The chemical problem at this site on the sulfur reduction protein DsrE was how to hold a surface built largely from loops. Glycine and alanine leave the backbone exposed, a few nonpolar side chains lie among them, and charged residues sit close by, so a binder had to meet peptide groups, hydrocarbon and charge within a small area.

The target sequence was: MNVAYVFSTPNASYILEKMIVPQLEEGRHGATVVGMFFFVDNTYLLVKGNPTGERLAAVARKTGMLLMGCDQCCYQRAIADRLIEGIPIGCFPDLYKALSGAKLDQVITL

The starting design, an 81-residue minibinder, was: SREENLILARQISNAALAIDLKGKEEESEVSELRELIDELADEVEDAEDKKIVNQIREAAENGDYDEVVRLANELIARLQQ

A model of the two together, with the target as the first chain:
């Protein structure tokens, strides 16, 4: 089952740190996560040195999972030039293009 | 394996997308992308998939990273059938 996540609420950080990231690292998540889009304050997770973000980026590099931040959210927060290397920023049209080859079954918002 | 080829194709798409959306290429990013393409070229066995990987390599050599993303996504779609 192929899934993508959109993280828009303050709860995303806790769920990622305690649940999703450990499950992905251990190969026990149960779905193929093809991409994650980080909206609003969740873009701070993608800043260099963020412990959860660095772990997630390592998983993404290994598995081919896309990590993408909302560009407007990053600009508003002045973090666009401080993101973990290799993480693009864009908006929904860029996300749709990036995932166009994926056979998405579900999009999960948290 | 097909799963390994899927991972590589996704890694290629993501790497090219990052370069394309940044609008500025750096030597380390281009080198990493080339290494991923070479690895996929060594792994792929299907004749049609080989043709797509060759097109991916050519697009990357031309600096056409939007085309790399498009082609990699085409390969991803084929590998998921």
């Amino acid at each position: 089952m192929n899934v993508a996540y959109v993280f828009s609420t303050p709860n995303a950080s806790y769920i990622l740190e305690k649940m999703i990231v450990p499950q992905l690292e251990e190969g026990r998540h149960g779905a193929t996560v093809v991409g994650m889009f980080f909206f609003v304050d969740n873009t701070y997770l993608l800043v260099k040195g963020n412990p959860t973000g660095e772990r997630l980026a390592a998983v993404a590099r290994k598995t081919g999972m896309l990590l993408m931040g909302c560009d407007q959210c990053c600009y508003q927060r002045a973090i666009a030039d401080r993101l973990i290397e290799g993480i693009p920023i864009g908006c929904f049209p860029d996300l749709y293009k990036a995932l166009s080859g994926a056979k998405l079954d579900q999009v999960i918002t948290l | 394996s097909r799963e390994e080829n899927l991972i590589l194709a996704r890694q290629i798409s993501n790497a090219a997308l990052a370069i394309d959306l940044k609008g500025k290429e750096e030597e380390s990013e281009v080198s990493e992308l080339r290494e991923l393409i070479d690895e996929l070229a060594d792994e792929v066995e299907d004749a049609e998939d080989k043709k797509i990987v060759n097109q991916i390599r050519e697009a990357a050599e031309n600096g056409d990273y939007d085309e790399v993303v498009r082609l990699a996504n085409e390969l991803i779609a084929r590998l998921q059938q």

All structures and binding effects described here were computed rather than measured.

In the starting model, the binder's first helix laid I7 against target T63, R10 against G64, L17 against P88 and A98, A18 against G86 and P88, and L21 against D94. Binder Q11 and N14 hydrogen-bonded to the target backbone, the former at R61 and the latter at G64 and M65. From the fourth helix, binder D66 paired with target K97, while N73, I76 and Q80 gathered around target G101. A script chose the changes, making each on the running best.

With L17F, the predicted grip on the target was far looser than before. The binder's leucine had rested against target P88 and A98, but the phenylalanine variant could not be placed on the target with confidence, so there were no new contacts to read. A rigid aromatic ring may have been too bulky for that space, and the starting design stayed.

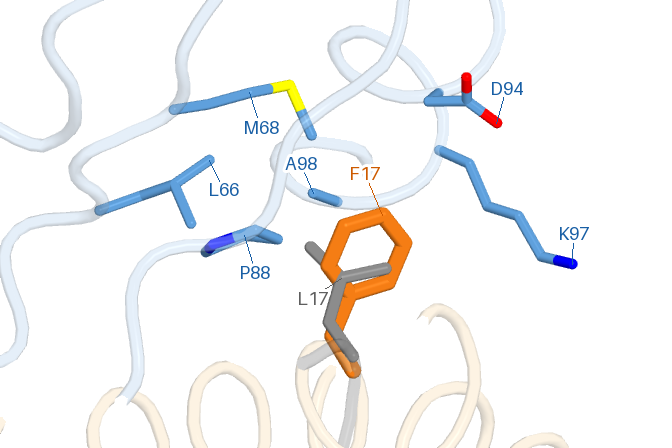
L17F among target L66, M68, P88, D94, K97 and A98, with the old side chain gray, the new one orange and the target's residues blue. Throughout, dashed lines are the polar contacts of just the one model drawn; the text follows the consensus of the predictions, so the two can differ.

For the Q80E variant, the computed affinity held about steady. The binder's glutamine had hydrogen-bonded to target N2 and the G101 backbone while leaning on K103. Glutamate kept the N2 bond and bonded to the K103 backbone in place of the other contacts, while binder A18 lost touch with target G86. It looked like an even trade, and the change was not kept.

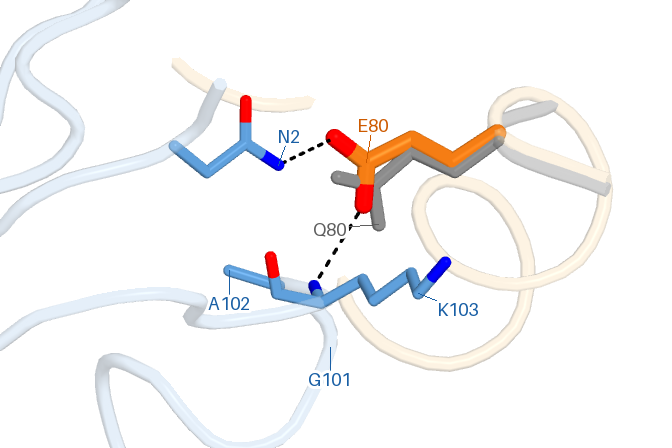
Q80E beside target N2, G101, A102 and K103.

A18M left the binder's modelled hold much as it was. Alanine on the first helix already met target G86 and P88, and methionine extended that contact to I87. The cost of ordering a flexible side chain may have offset the added surface, and alanine remained.

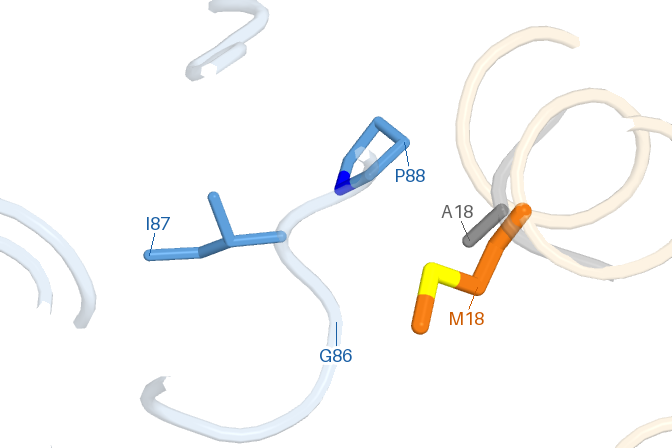
A18M beside target G86, I87 and P88.

Predicted affinity was essentially unaltered by I76S. The isoleucine on the binder's fourth helix had lain against target G101, which serine only grazed. That contact appeared dispensable in this setting, but the change brought no advantage and was dropped.

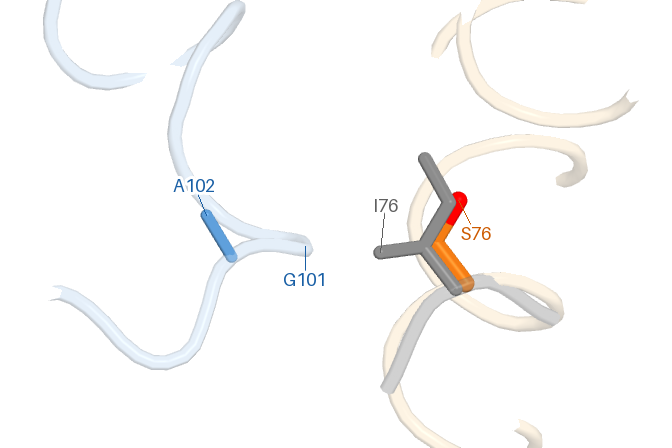
I76S near target G101 and A102.

L40A gave a computed interface that was likely better than that of the running best. This position lay on the binder's second helix, where neither leucine nor alanine made a lasting contact with the target, so the contacts did not explain the gain. The variant became the running best.

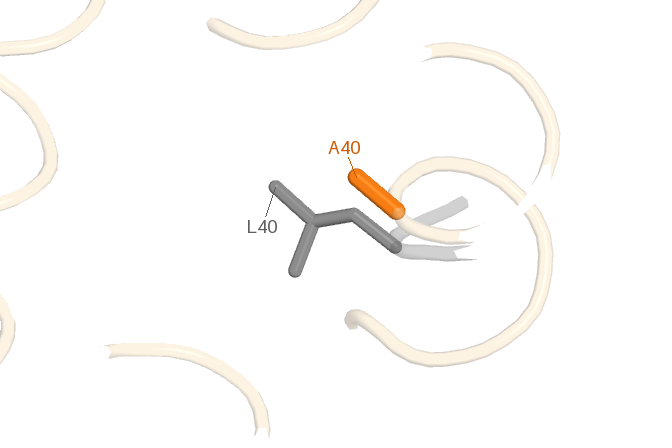
L40A, with no target residue close enough to be drawn.

The S28K variant was predicted to grip about as tightly as before. Serine on the second helix had no stable partner on the target, whereas lysine formed a salt bridge with target E85. Exposed ion pairs often barely repay the water they displace, which may have been the case here. The change was not carried forward.

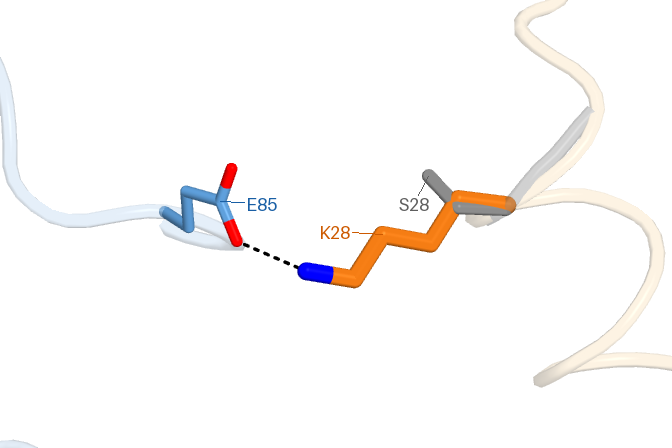
S28K with target E85.

For the I76T variant, the expected affinity declined. Threonine, like serine earlier, only brushed target G101, where the binder's isoleucine had made solid contact. Since serine had lost the same contact without a clear penalty, that loss alone could not explain the result, although this variant also differed in carrying L40A. Isoleucine stayed.

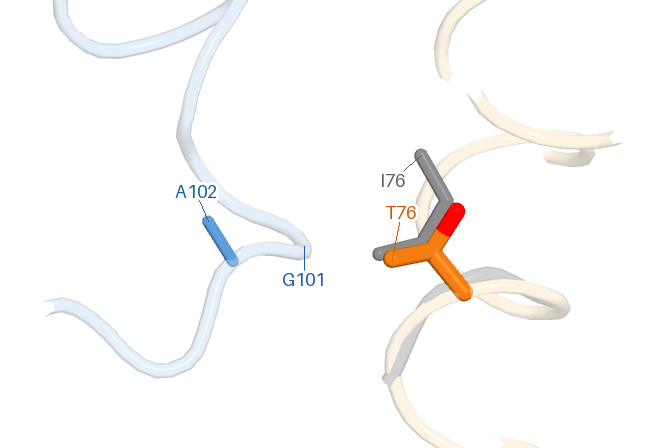
I76T near target G101 and A102.

D66E left the modelled hold looser than in the running best. Aspartate on the fourth helix had formed a salt bridge with target K97, while glutamate scarcely met that lysine. The charge was the same, so the extra methylene probably put the carboxylate out of register. Aspartate was retained.

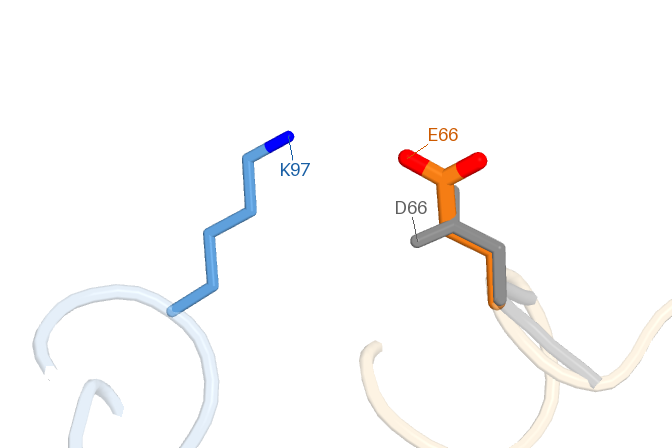
D66E with target K97.

Predicted affinity was compromised by A18E. The binder's alanine sat against target G86 in the running best, and glutamate kept that contact while adding a hydrogen bond to the G86 backbone. The new bond may not have paid for bringing a negative charge close to the target's nonpolar P88 and acidic E85. The change was discarded.

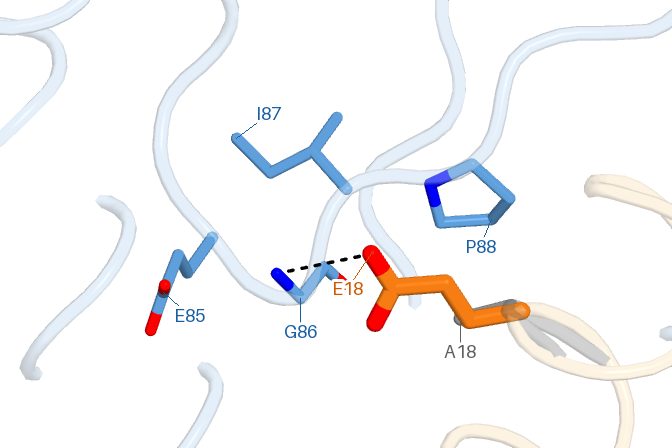
A18E beside target E85, G86, I87 and P88.

With S13N, the modelled interface likely improved on the running best. Serine on the first helix had hardly reached target A98, but the longer asparagine hydrogen-bonded to its backbone. Binder N73 gave up a bond it had been making to that backbone, and binder L17 gained contact with target M68. The amide seemed to have the reach that the hydroxyl lacked, and S13N joined L40A in the running best.

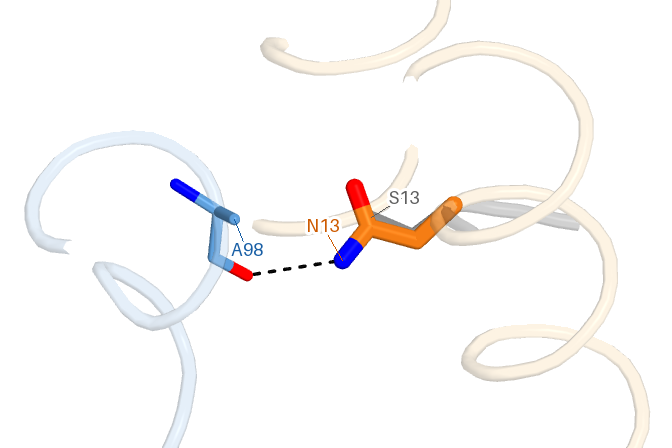
S13N with target A98.

The V44A variant's computed grip was not appreciably tighter or looser. This residue lay in a binder loop and had no persistent contact with the target as either valine or alanine, consistent with the lack of effect. The running best kept its valine.

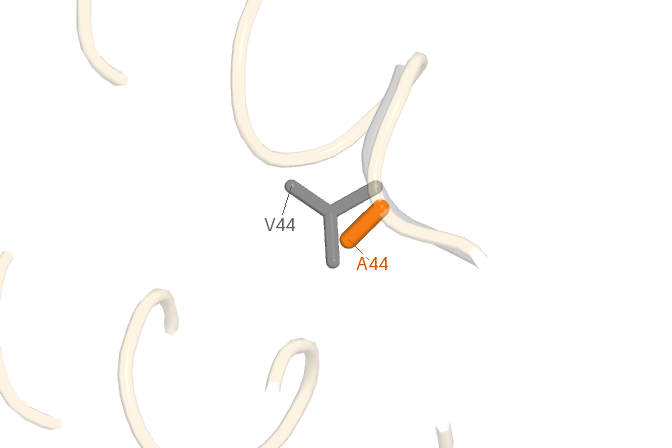
V44A, with no target residue near enough to appear.

For A77K, the predicted affinity held roughly level. Alanine on the fourth helix lay against target G101, and lysine did the same without finding another partner. Presumably the base of the side chain supplied the contact and the charged end added little. The change was left behind.

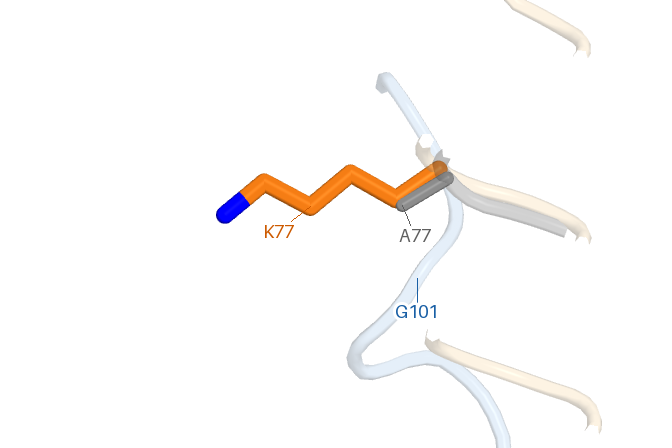
A77K with target G101.

I7N left the binder's expected hold far looser. Asparagine on the first helix still lay against target T63, as isoleucine had. Elsewhere, binder Q11 gained a hydrogen bond to the backbone of target K62, and binder L17 lost contact with target L66. A polar amide was probably a poor substitute for hydrocarbon here and may have shifted the seating of the helix, so isoleucine stayed.

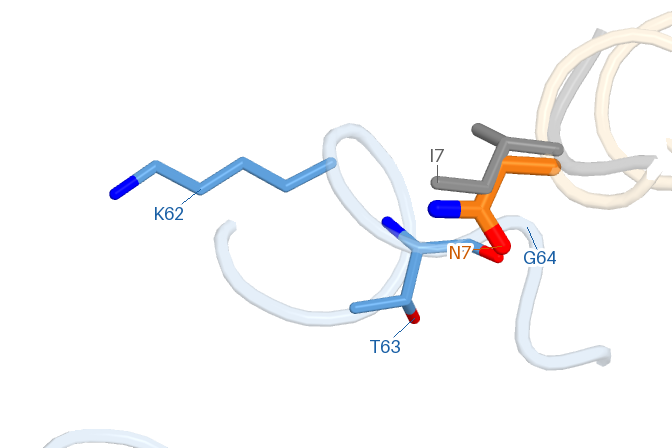
I7N beside target K62, T63 and G64.

Computed affinity suffered with N73T. In the running best, this fourth-helix asparagine hydrogen-bonded to the backbone of target K97, S100 and G101 and rested on G101. Threonine merely skimmed those residues and target A98. Its short, branched side chain apparently could not stand in for an amide that both donates and accepts hydrogen bonds, and it was not kept.

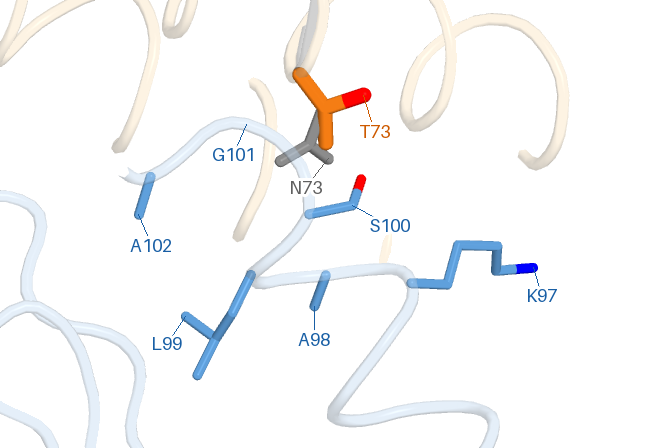
N73T alongside the target stretch from K97 to A102.

N73S produced a predicted interface that was likely worse than that of the running best. Serine managed a hydrogen bond to target S100, but the asparagine's backbone bonds were gone, and binder A77 lost contact with target G101. As with threonine, a hydroxyl close to the helix seemed unable to span this stretch. Asparagine remained.

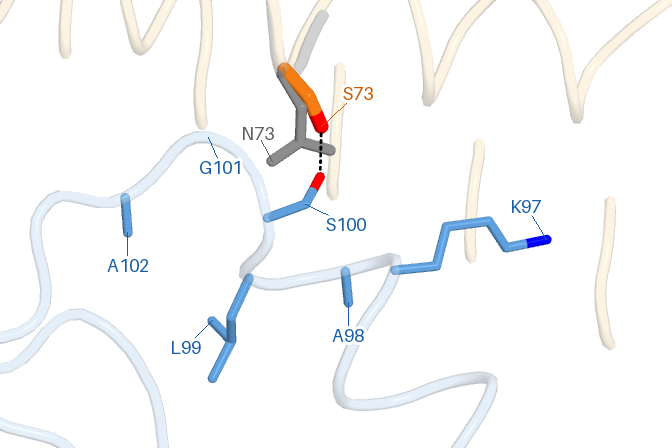
N73S alongside target residues K97 through A102.

The I7A variant's modelled grip was looser than before. Where the binder's isoleucine had pressed on target T63, alanine made only glancing contact with K62, T63 and G64. As with I7N, binder Q11 gained a bond to the target's K62 backbone and binder L17 parted from target L66. Together these variants suggested that both bulk and nonpolar character mattered here, and the running best stood.

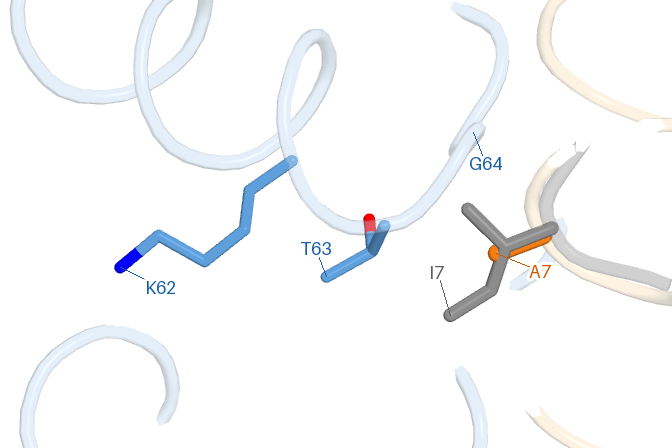
I7A beside target K62, T63 and G64.

For the N73E variant, the predicted affinity declined sharply. Glutamate lost the asparagine's backbone bonds and only grazed target K97, A98 and S100. Binder N13 also lost its bond to target A98, and binder L17 came away from target L66 and M68. New contacts, from binder L21 to target I89 and binder S28 to target E85, did not compensate. A carboxylate cannot donate hydrogen bonds to backbone carbonyls, which plausibly unsettled the whole region, and the change was rejected.

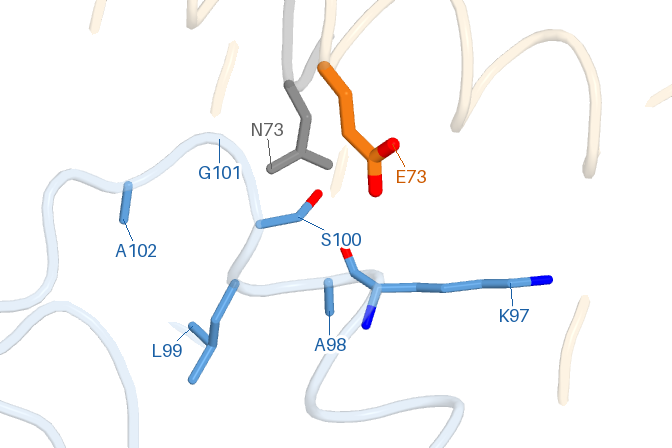
N73E alongside the target segment from K97 to A102.

A18L left the computed hold tighter than in the running best. Leucine met the same target residues as the binder's alanine, G86 and P88, while binder Q80 lost a hydrogen bond to the backbone of target K103. With no new partner to point to, a fuller nonpolar fit was only an inference: leucine lacks glutamate's charge and is less flexible than methionine, which had been tried on an earlier design. The change was carried forward.

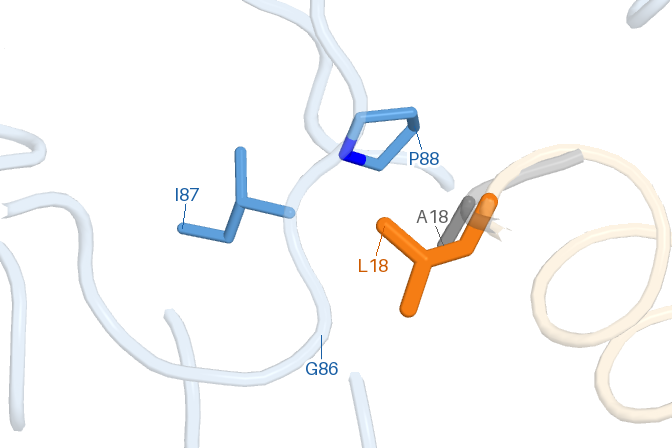
A18L beside target G86, I87 and P88.

With E26Y, the predicted interface was likely on a par with the running best. Neither glutamate nor tyrosine at this binder loop position kept up a contact with the target. Binder L17 lost its contact with target P88 at no evident cost, and the change was not adopted.

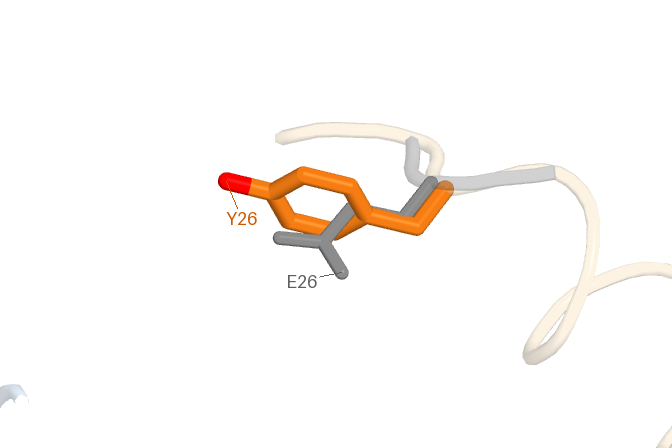
E26Y, with no target residue close enough to be shown.

The best design overall carried S13N, A18L and L40A. It was predicted to bind far better than the starting design, and its interface was modelled with confidence.

Its sequence was: SREENLILARQINNAALLIDLKGKEEESEVSELRELIDEAADEVEDAEDKKIVNQIREAAENGDYDEVVRLANELIARLQQ

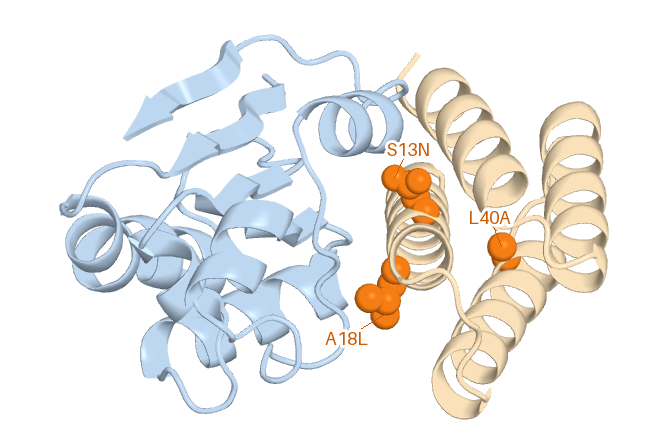
The whole final complex, with the target pale blue, the binder pale orange and the side chains that differ from the start as orange spheres.

Taken together, the predictions favored aliphatic side chains along the binder's first helix: isoleucine at position 7 against target T63, leucine at 17 against target L66, M68, P88 and A98, and leucine at 18 against target G86 and P88. They also favored neutral amides facing exposed target backbone, with binder N13 bonding to A98 and binder N73 to G101, and an aspartate at binder position 66 to pair with target K97. Binder Q11 and N14 made backbone bonds too, although neither was varied. Alanine at binder position 40 was preferred for reasons the contacts did not reveal.

The predictions argued against an aromatic ring at binder position 17, a small or polar residue at 7, glutamate at 18, 66 or 73, a short hydroxyl side chain at 73, and threonine at 76. Binder positions 26, 28, 44, 77 and 80 tolerated the changes tried without gaining from them. An extra hydrogen bond or salt bridge was no guarantee of better predicted binding: the models favored nonpolar side chains of fitting size, flanked by polar groups with the length and chemistry to meet their partners.